Client: The target is the viral A-type inclusion protein from Spirosoma.
Target sequence: MSTRLGLPVAAVLTACWLTACSDTDRPAVDQAEKDVLSIHDAVMPQMDDLTRAQRQLASRLQTLDSTAETGTASSALRLDEERSQARRLLRDLRVADSLMTHWMAQYRYDTLATLPTDEALRYLDQQKASITDVKNKVNESLDHTRQFLATP
Starting binder, our first baseline: MLREAIERYLDELEERIEDREEILEIIAEFIKLYRKVKDKEEKKEILEDIRDRLEDSDSWVFRSILFHLQRRLAKKEGDSDFEELDEFEDFFR

Co-folded model of the target and the binder:
Amino acid sequence: MSTRLGLPVAAVLTACWLTACSDTDRPAVDQAEKDVLSIHDAVMPQMDDLTRAQRQLASRLQTLDSTAETGTASSALRLDEERSQARRLLRDLRVADSLMTHWMAQYRYDTLATLPTDEALRYLDQQKASITDVKNKVNESLDHTRQFLATP
Amino acid sequence: MLREAIERYLDELEERIEDREEILEIIAEFIKLYRKVKDKEEKKEILEDIRDRLEDSDSWVFRSILFHLQRRLAKKEGDSDFEELDEFEDFFR
Repeated sequence: MSTRLGLPVAAVLTACWLTACSDTDRPAVDQAEKDVLSIHDAVMPQMDDLTRAQRQLASRLQTLDSTAETGTASSALRLDEERSQARRLLRDLRVADSLMTHWMAQYRYDTLATLPTDEALRYLDQQKASITDVKNKVNESLDHTRQFLATP
Repeated sequence: MLREAIERYLDELEERIEDREEILEIIAEFIKLYRKVKDKEEKKEILEDIRDRLEDSDSWVFRSILFHLQRRLAKKEGDSDFEELDEFEDFFR
């Protein structure tokens, strides 16, 4: 017979447990969101560095352009290589800037709040991969630009 | 109207971005004003305006404030008057 019952009691507890198990998974969503935002917030101070690097490269290009007008044939070739590299690095910095801007604009807090737990965790996993790619682009473009600017 | 006031606060956030105390006051008033909006579609339009301004801005401090503001606005109603604004203060180092 059903001592479990009543319902009940075992059944009631079962229904409550299932509901409680669903609610228990929300701390995992909260932690996953913290992980995503931690990556974003750690990169944000570097974004000012990225803006400054863009200005430094633009200034260096101006200097290289002036020097190229007065150089010899062998210095002209080296200067063309440096100017090409500076332009590529500047483009890479601008791409990293754009990737962070678009990541921030497309991250949807309101959508996250309405998703079932499994879907919320999948969304956050995708966002974590995306912001990690942005971080890598920011770090790589800054590292390469700093190496370039450290060479006279 | 309410929407116009909200847009004015977003403009003020951008204009006053260098004054830490003024910005925190504007953020607090904006959140309070947003919580008064009851129309779901109007709330959605306000969030879209924040996103558009984030994409269009040249200021990383302002972008960060808008990003975290979006997160704060998604949280449960009723907490805005008592919530700490610590997440916004880190941008003024």
All structures and binding effects discussed here are computed, not measured, so however plausible they look, they remain predictions. The first edit is arginine 71 to alanine, in the binder's helix 4. The arginine forms a salt bridge with the target's Glu33 and packs against its Leu37 and Tyr109. How does the edit change affinity for the target?

Consultant: Probably leaves it unchanged, so the baseline stays. Ala71 has no steady contact with the target. The salt bridge and the packing both go at no predicted cost, which suggests that neither is essential here.

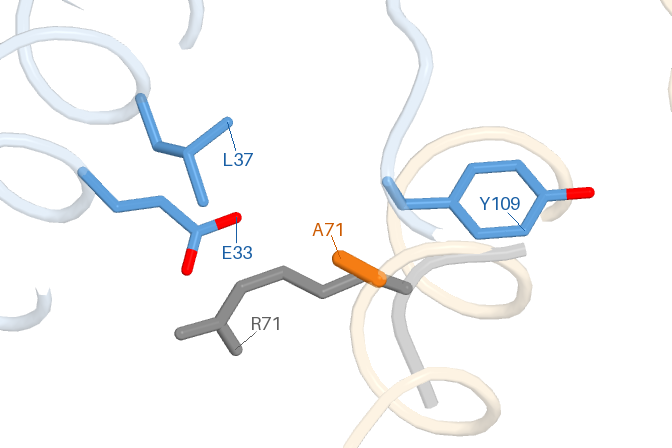
Arginine 71 to alanine, near target residues Glu33, Leu37 and Tyr109; the old side chain is gray, the new one orange and the target's residues blue. Only one of the repeated predictions is pictured each time, with dashes for its possible hydrogen bonds; some don't hold up in repeat predictions, and the text doesn't count them.

Client: Next is tryptophan 60 to lysine, also in helix 4. The tryptophan lies against the target's Met44, Met47, Met100 and Thr101. Would you keep the lysine variant or drop it?

Consultant: Either way; predicted binding doesn't shift, and the baseline stands. Lys60 still packs on Met47, and it adds a salt bridge with the target's Asp48 and a hydrogen bond to Thr51. Attraction between opposite charges may make up for the lost aromatic packing.

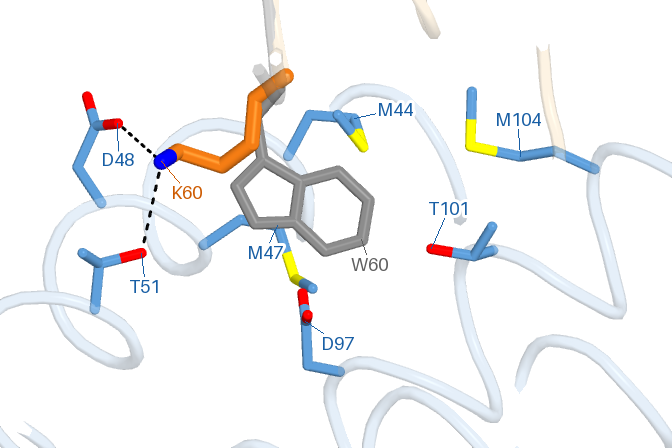
Tryptophan 60 to lysine, with target residues Met44, Met47, Asp48, Thr51, Asp97, Thr101 and Met104.

Client: Now phenylalanine 67 to arginine, further along helix 4. The phenylalanine packs against six target residues: Leu37, His40, Trp103, Met104, Tyr107 and Tyr109. Any binding benefit from this edit?

Consultant: None. It's a liability, and a large one by prediction. The baseline is kept. The model no longer settles on a trustworthy arrangement of the two proteins, so there are no new contacts to read. A likely reason is that a charged side chain suits this largely nonpolar, aromatic patch poorly.

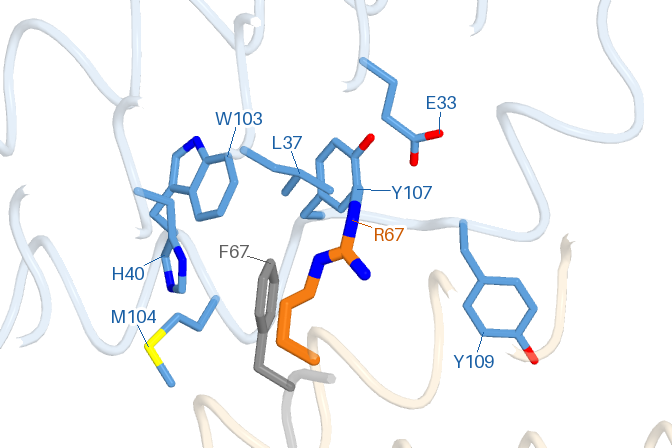
Phenylalanine 67 to arginine, with target residues Glu33, Leu37, His40, Trp103, Met104, Tyr107 and Tyr109.

Client: Same position, same baseline, but phenylalanine 67 to valine. How does that change affinity for the target?

Consultant: Probably leaves it unchanged, so the baseline holds. Val67 keeps only His40 and Met104. Elsewhere, the binder's Arg51 gains a hydrogen bond to the backbone of the target's Tyr107, while Arg63 picks up Met104 but loses its salt bridge with Asp97. Valine is smaller but still nonpolar, which may be why it is tolerated where arginine is not.

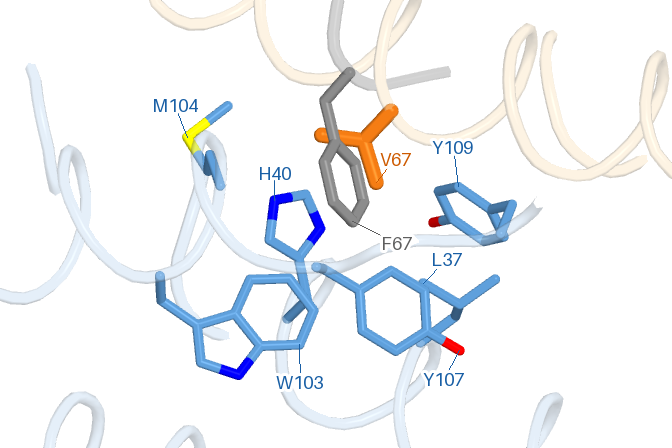
Phenylalanine 67 to valine, with target residues Leu37, His40, Trp103, Met104, Tyr107 and Tyr109.

Client: Back to arginine 71, with its salt bridge to the target's Glu33 and its packing on Leu37 and Tyr109. This time it goes to methionine. Would you keep the variant or drop it?

Consultant: Either way; binding isn't predicted to shift, and the baseline remains. Met71 packs on Leu37 and Tyr107, and the binder sits somewhat differently on the target. As with alanine, losing the charge seems affordable at this position.

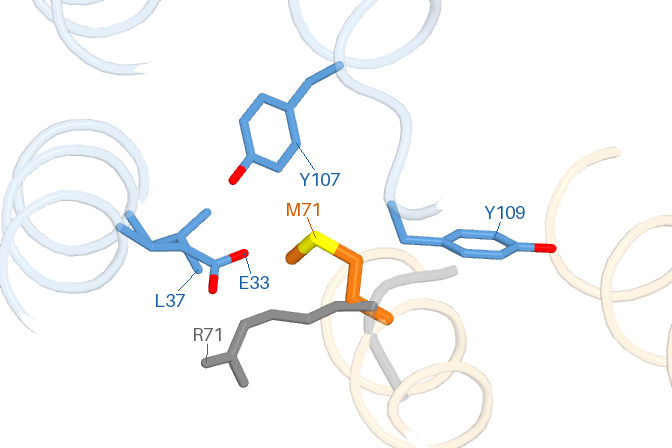
Arginine 71 to methionine, with target residues Glu33, Leu37, Tyr107 and Tyr109.

Client: Arginine 63 to threonine, in helix 4. The arginine has a salt bridge with the target's Asp97, and both packs on and hydrogen-bonds to Thr101. Any binding benefit from the edit?

Consultant: None. It's a predicted liability, and the baseline stays. Thr63 packs on Thr101, Met104 and Ala105, but in a different modelled pose, so a contact-by-contact comparison is loose. Loss of the positive charge near Asp97 may contribute.

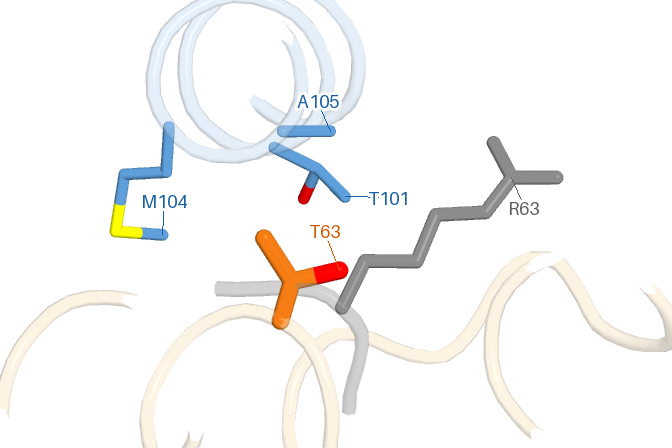
Arginine 63 to threonine, the old binder laid onto the new pose, with target residues Thr101, Met104 and Ala105.

Client: The same arginine 63, with the same contacts to Asp97 and Thr101, now to lysine. How does this change affinity for the target?

Consultant: Probably raises it, and by a large margin. This design becomes the baseline. Lys63 keeps the hydrogen bond to Thr101 but not the salt bridge with Asp97. Lysine does preserve the positive charge that threonine lacks, yet the listed contacts don't explain why it should beat arginine by so much.

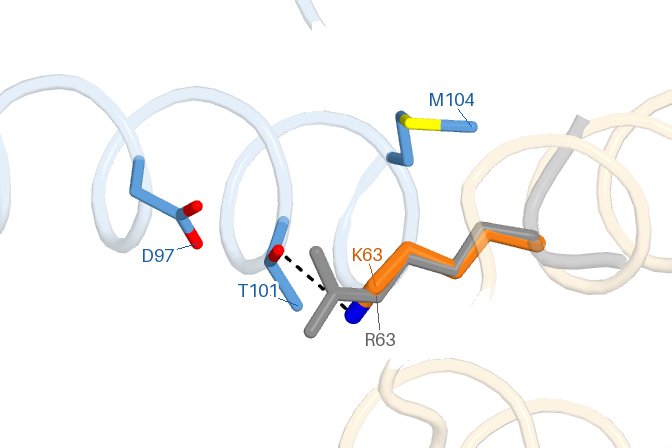
Arginine 63 to lysine, with target residues Asp97, Thr101 and Met104.

Client: On the lysine 63 baseline, three edits come together: leucine 54 to lysine and glutamate 55 to alanine in helix 3, and alanine 74 to tryptophan in helix 4. Leu54 packs on the target's Met104 and Ala105, Glu55 on Ala105, and Ala74 on Tyr109. Would you keep the variant or drop it?

Consultant: Drop it; predicted binding suffers badly. The baseline is unchanged. Lys54 only grazes Met104, Ala55 has no steady contact, and Trp74 packs on Tyr109 and Asp110. Lys63 also loses its hydrogen bond to Thr101. Placing a charge against nonpolar Met104 may hurt, but the trio can't show which edit is responsible.

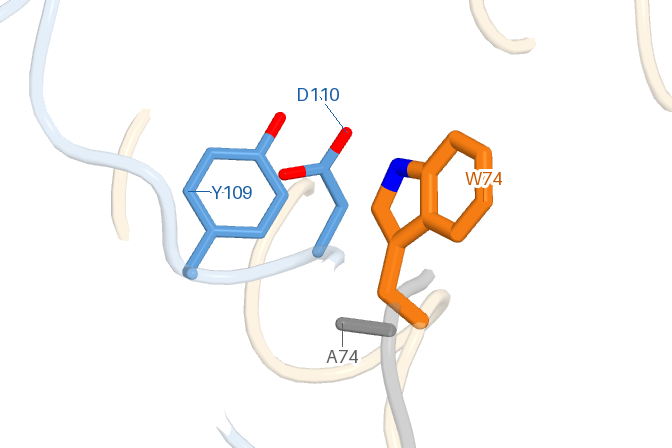
Alanine 74 to tryptophan, one of three edits in this design, with target residues Tyr109 and Asp110.

Client: Another trio on that baseline: isoleucine 27 to alanine in helix 2, with leucine 47 to arginine and glutamate 55 to alanine in helix 3. Ile27 has no steady target contact, Leu47 packs on the target's Asp110, and Glu55 packs on Ala105. Any binding benefit from these edits?

Consultant: No benefit, no harm, as predicted, so the baseline stays. Arg47 forms a salt bridge with Asp110, as opposite charges allow. Ala55 has only a marginal touch on Thr101 and Ala105, and Ala27 still has no steady contact. Any single effect could be masked by the others.

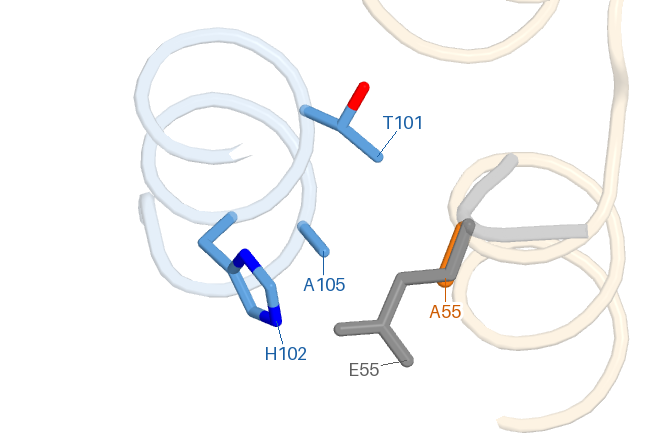
Glutamate 55 to alanine, one of three edits in this design, with target residues Thr101, His102 and Ala105.

Client: Next, glutamate 55 to alanine with serine 64 to phenylalanine and arginine 71 to histidine. Glu55 packs on the target's Ala105, Ser64 lightly touches Met44 and Met104, and Arg71 has its salt bridge with Glu33 plus packing on Leu37 and Tyr109. How do they change affinity for the target?

Consultant: Probably lower it, so the baseline is retained. Phe64 packs on Asp41 and Met44, and His71 hydrogen-bonds to Glu33 and packs on Tyr107 and Tyr109, while Ala55 has no steady contact. The pose shifts, and Leu54 loses both Met104 and Ala105. That lost nonpolar packing is a plausible reason, though no one edit can be blamed.

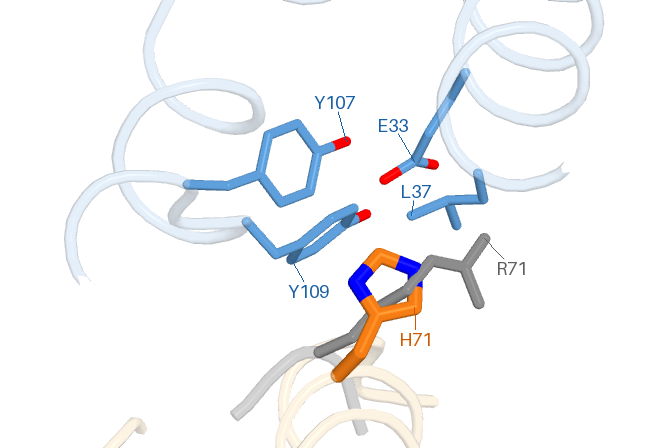
Arginine 71 to histidine, one of three edits in this design, with target residues Glu33, Leu37, Tyr107 and Tyr109.

Client: A single edit, alanine 74 to glycine. The alanine packs on the target's Tyr109. Would you keep the variant or drop it?

Consultant: Either way; binding doesn't shift in the prediction, and the baseline stays. Gly74 makes only slight contact with Tyr109 and Ala113. Nearby, the binder's Lys75 packs on Tyr109, and Gln70 trades its packing there for a hydrogen bond to the backbone of Tyr107. These neighbours may offset the smaller side chain.

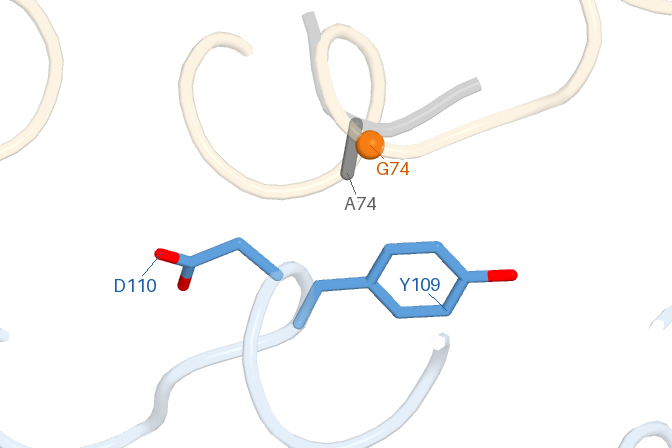
Alanine 74 to glycine, with target residues Tyr109 and Asp110.

Client: Glutamate 55 to alanine, now by itself. The glutamate packs on the target's Ala105. Any binding benefit from it?

Consultant: No benefit, no harm predicted; the baseline is untouched. Ala55 retains a faint contact with Thr101 and Ala105. The glutamate's charge has no listed partner on the target, so losing it may matter little.

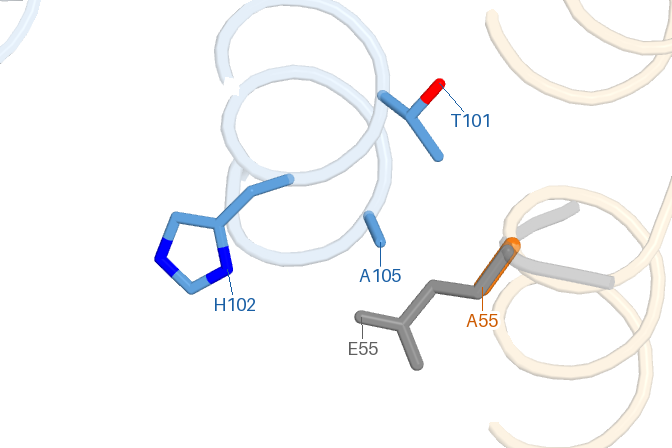
Glutamate 55 to alanine as a single edit, with target residues Thr101, His102 and Ala105.

Client: Three together: arginine 51 to methionine and leucine 54 to histidine in helix 3, and glutamine 70 to methionine in helix 4. On this baseline Arg51 has a salt bridge with the target's Asp110, a hydrogen bond to the backbone of Ala105, and packing on Arg108, whose like charge is close by. Leu54 packs on Met104 and Ala105, and Gln70 on Tyr109. How do the edits change affinity for the target?

Consultant: Probably lower it, by a large margin. The baseline stays. Met51 makes only slight contact with Tyr109, His54 keeps Met104 but not Ala105, and Met70 still packs on Tyr109. Lys63 loses its hydrogen bond to Thr101. Fewer polar contacts may be part of the reason, but the edits can't be separated.

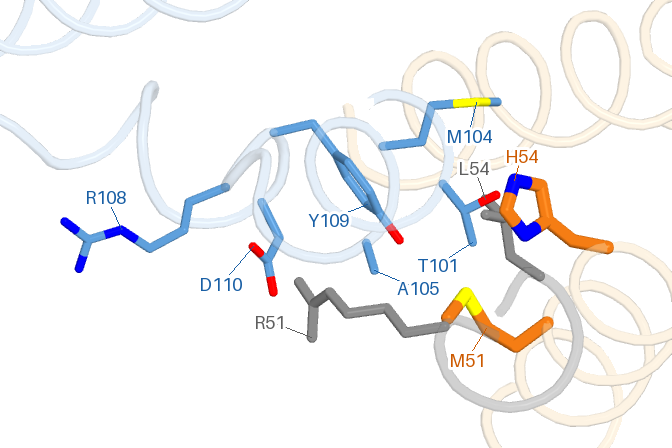
Arginine 51 to methionine and leucine 54 to histidine, with target residues Thr101, Met104, Ala105, Arg108, Tyr109 and Asp110.

Client: Another trio: arginine 51 to phenylalanine, leucine 54 to valine and alanine 74 to lysine. The old contacts are as before: Arg51 with the target's Ala105, Arg108 and Asp110, Leu54 with Met104 and Ala105, and Ala74 with Tyr109. Would you keep the variant or drop it?

Consultant: Drop it; binding is predicted to suffer badly, and the baseline holds. Phe51 packs on Ala105, and Val54 scarcely reaches Met104. Lys74 packs on Tyr109 and Asp110 and forms a salt bridge with Asp110, but lies near the like charge of Arg108. Valine's smaller size may weaken the packing at 54, though again the three edits are entangled.

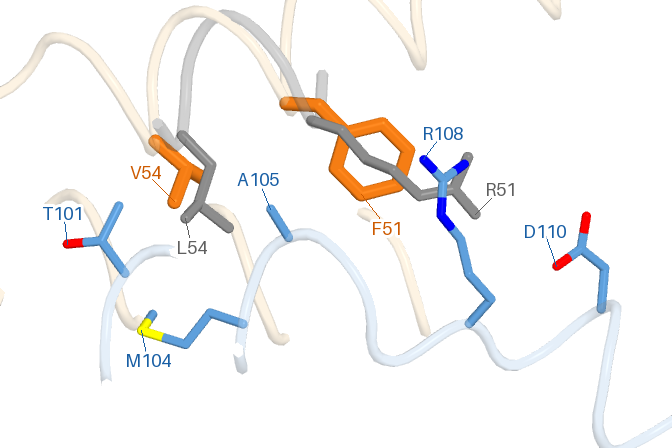
Arginine 51 to phenylalanine and leucine 54 to valine, with target residues Thr101, Met104, Ala105, Arg108 and Asp110.

Client: Tryptophan 60 to tyrosine, alone. On this baseline the tryptophan packs on the target's Met44, Met47, Asp97, Met100, Thr101 and Met104, and hydrogen-bonds to Thr51. Any binding benefit from the edit?

Consultant: None. It's a predicted liability, so the baseline stays. Tyr60 keeps Met44, Met47 and Asp97, and gains hydrogen bonds to Asp97 and Thr101. The contacts don't settle the matter: lysine gave up much of the packing too, yet came out level on the starting design.

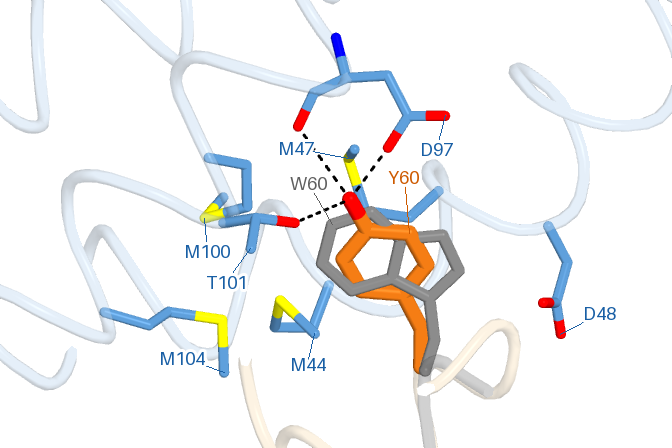
Tryptophan 60 to tyrosine, with target residues Met44, Met47, Asp48, Asp97, Met100, Thr101 and Met104.

Client: Arginine 51 to threonine, alone. The arginine has its salt bridge with the target's Asp110, its hydrogen bond to the backbone of Ala105, and Arg108 close by. How does the edit change affinity for the target?

Consultant: Probably raises it, plainly though not hugely. This becomes the baseline, with threonine 51 and lysine 63. Thr51 packs on Ala105 only. Relief from the like charge of Arg108 may outweigh the lost salt bridge. Methionine and phenylalanine would bring that relief too, but they were tried only alongside other edits.

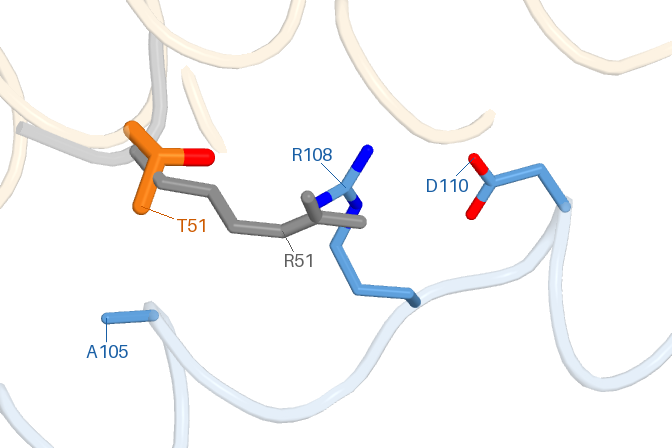
Arginine 51 to threonine, with target residues Ala105, Arg108 and Asp110.

Client: On the new baseline, three edits: isoleucine 23 to alanine in helix 2, leucine 47 to arginine in helix 3 and valine 61 to threonine in helix 4. Leu47 lightly touches the target's Arg108 and Asp110; the other two have no steady target contact. Would you keep the variant or drop it?

Consultant: Keep it; binding is predicted to improve, again plainly. It becomes the baseline. Arg47 packs on Asp110 and forms a salt bridge with it, while Ala23 and Thr61 still have no steady contact. The opposite charges at 47 may help, but the same edit in an earlier trio brought no gain, so the credit stays with the set.

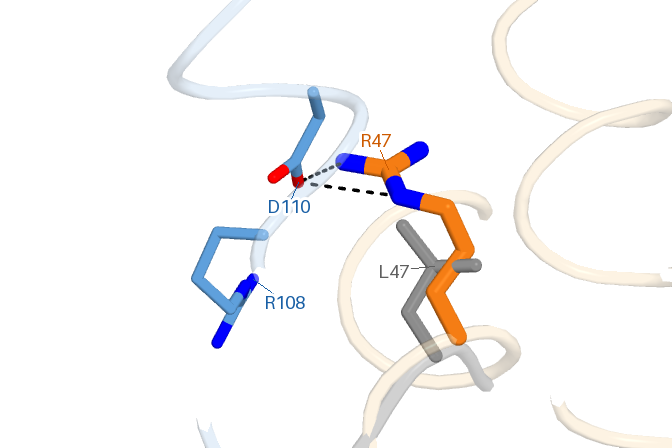
Leucine 47 to arginine, one of three edits in this design, with target residues Arg108 and Asp110.

Client: Serine 64 to phenylalanine, alone on this baseline. The serine only lightly touches the target's Met44 and Met104. Any binding benefit from it?

Consultant: No benefit, no harm, by prediction, and the baseline stays. Phe64 packs on His40, Met44, Met47, Met100 and Met104, while Trp60 drops Thr101 and takes up Met104. The added nonpolar contact may simply be offset by that rearrangement.

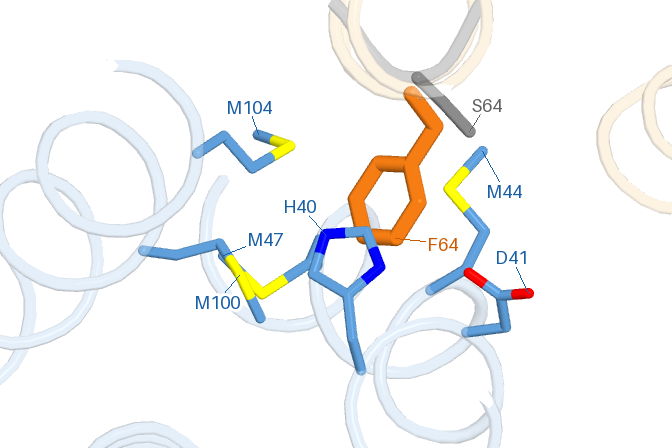
Serine 64 to phenylalanine, with target residues His40, Asp41, Met44, Met47, Met100 and Met104.

Client: Which design is best overall?

Consultant: The current baseline, predicted to bind far better than the start. It carries alanine 23, arginine 47, threonine 51, threonine 61 and lysine 63.
Final binder: MLREAIERYLDELEERIEDREEALEIIAEFIKLYRKVKDKEEKKEIREDITDRLEDSDSWTFKSILFHLQRRLAKKEGDSDFEELDEFEDFFR

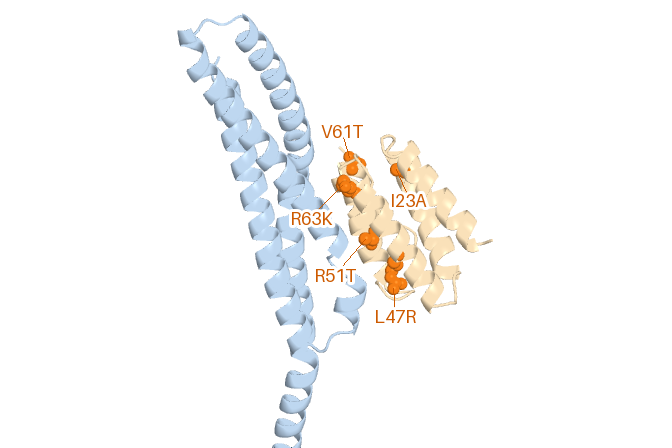
The whole final complex, target pale blue and binder pale orange, with the side chains that differ from the start as orange spheres.

Client: So what does this target want from a binder?

Consultant: The predictions favor a nonpolar core on helix 4, with selective polar contacts around it. Position 67 faces Leu37, His40, Trp103, Met104, Tyr107 and Tyr109 and needs a nonpolar side chain: phenylalanine serves, valine is tolerated, and arginine should be avoided. Leucine is the safe choice at 54, against Met104. Lysine, histidine and valine there all appear in designs that do far worse, though always with other edits.

At 63, lysine near Thr101 is favored over arginine, and arginine over threonine. At 51, small, uncharged threonine beats arginine beside Arg108. Arginine at 47 can pair with Asp110, but its own benefit is unproven. Tryptophan at 60 is the cautious choice among the target's methionines: tyrosine does worse, and lysine merely held level on the starting design.

Other positions are more forgiving. Alanine at 55 and phenylalanine at 64 change little alone, as do alanine or methionine at 71 and glycine at 74. Be wary of larger side chains at 74, since tryptophan and lysine appear only in designs that fare far worse, again in company. Above all, counting contacts isn't enough: some edits lose several at no predicted cost, and the largest gain comes with fewer listed contacts at the edited position.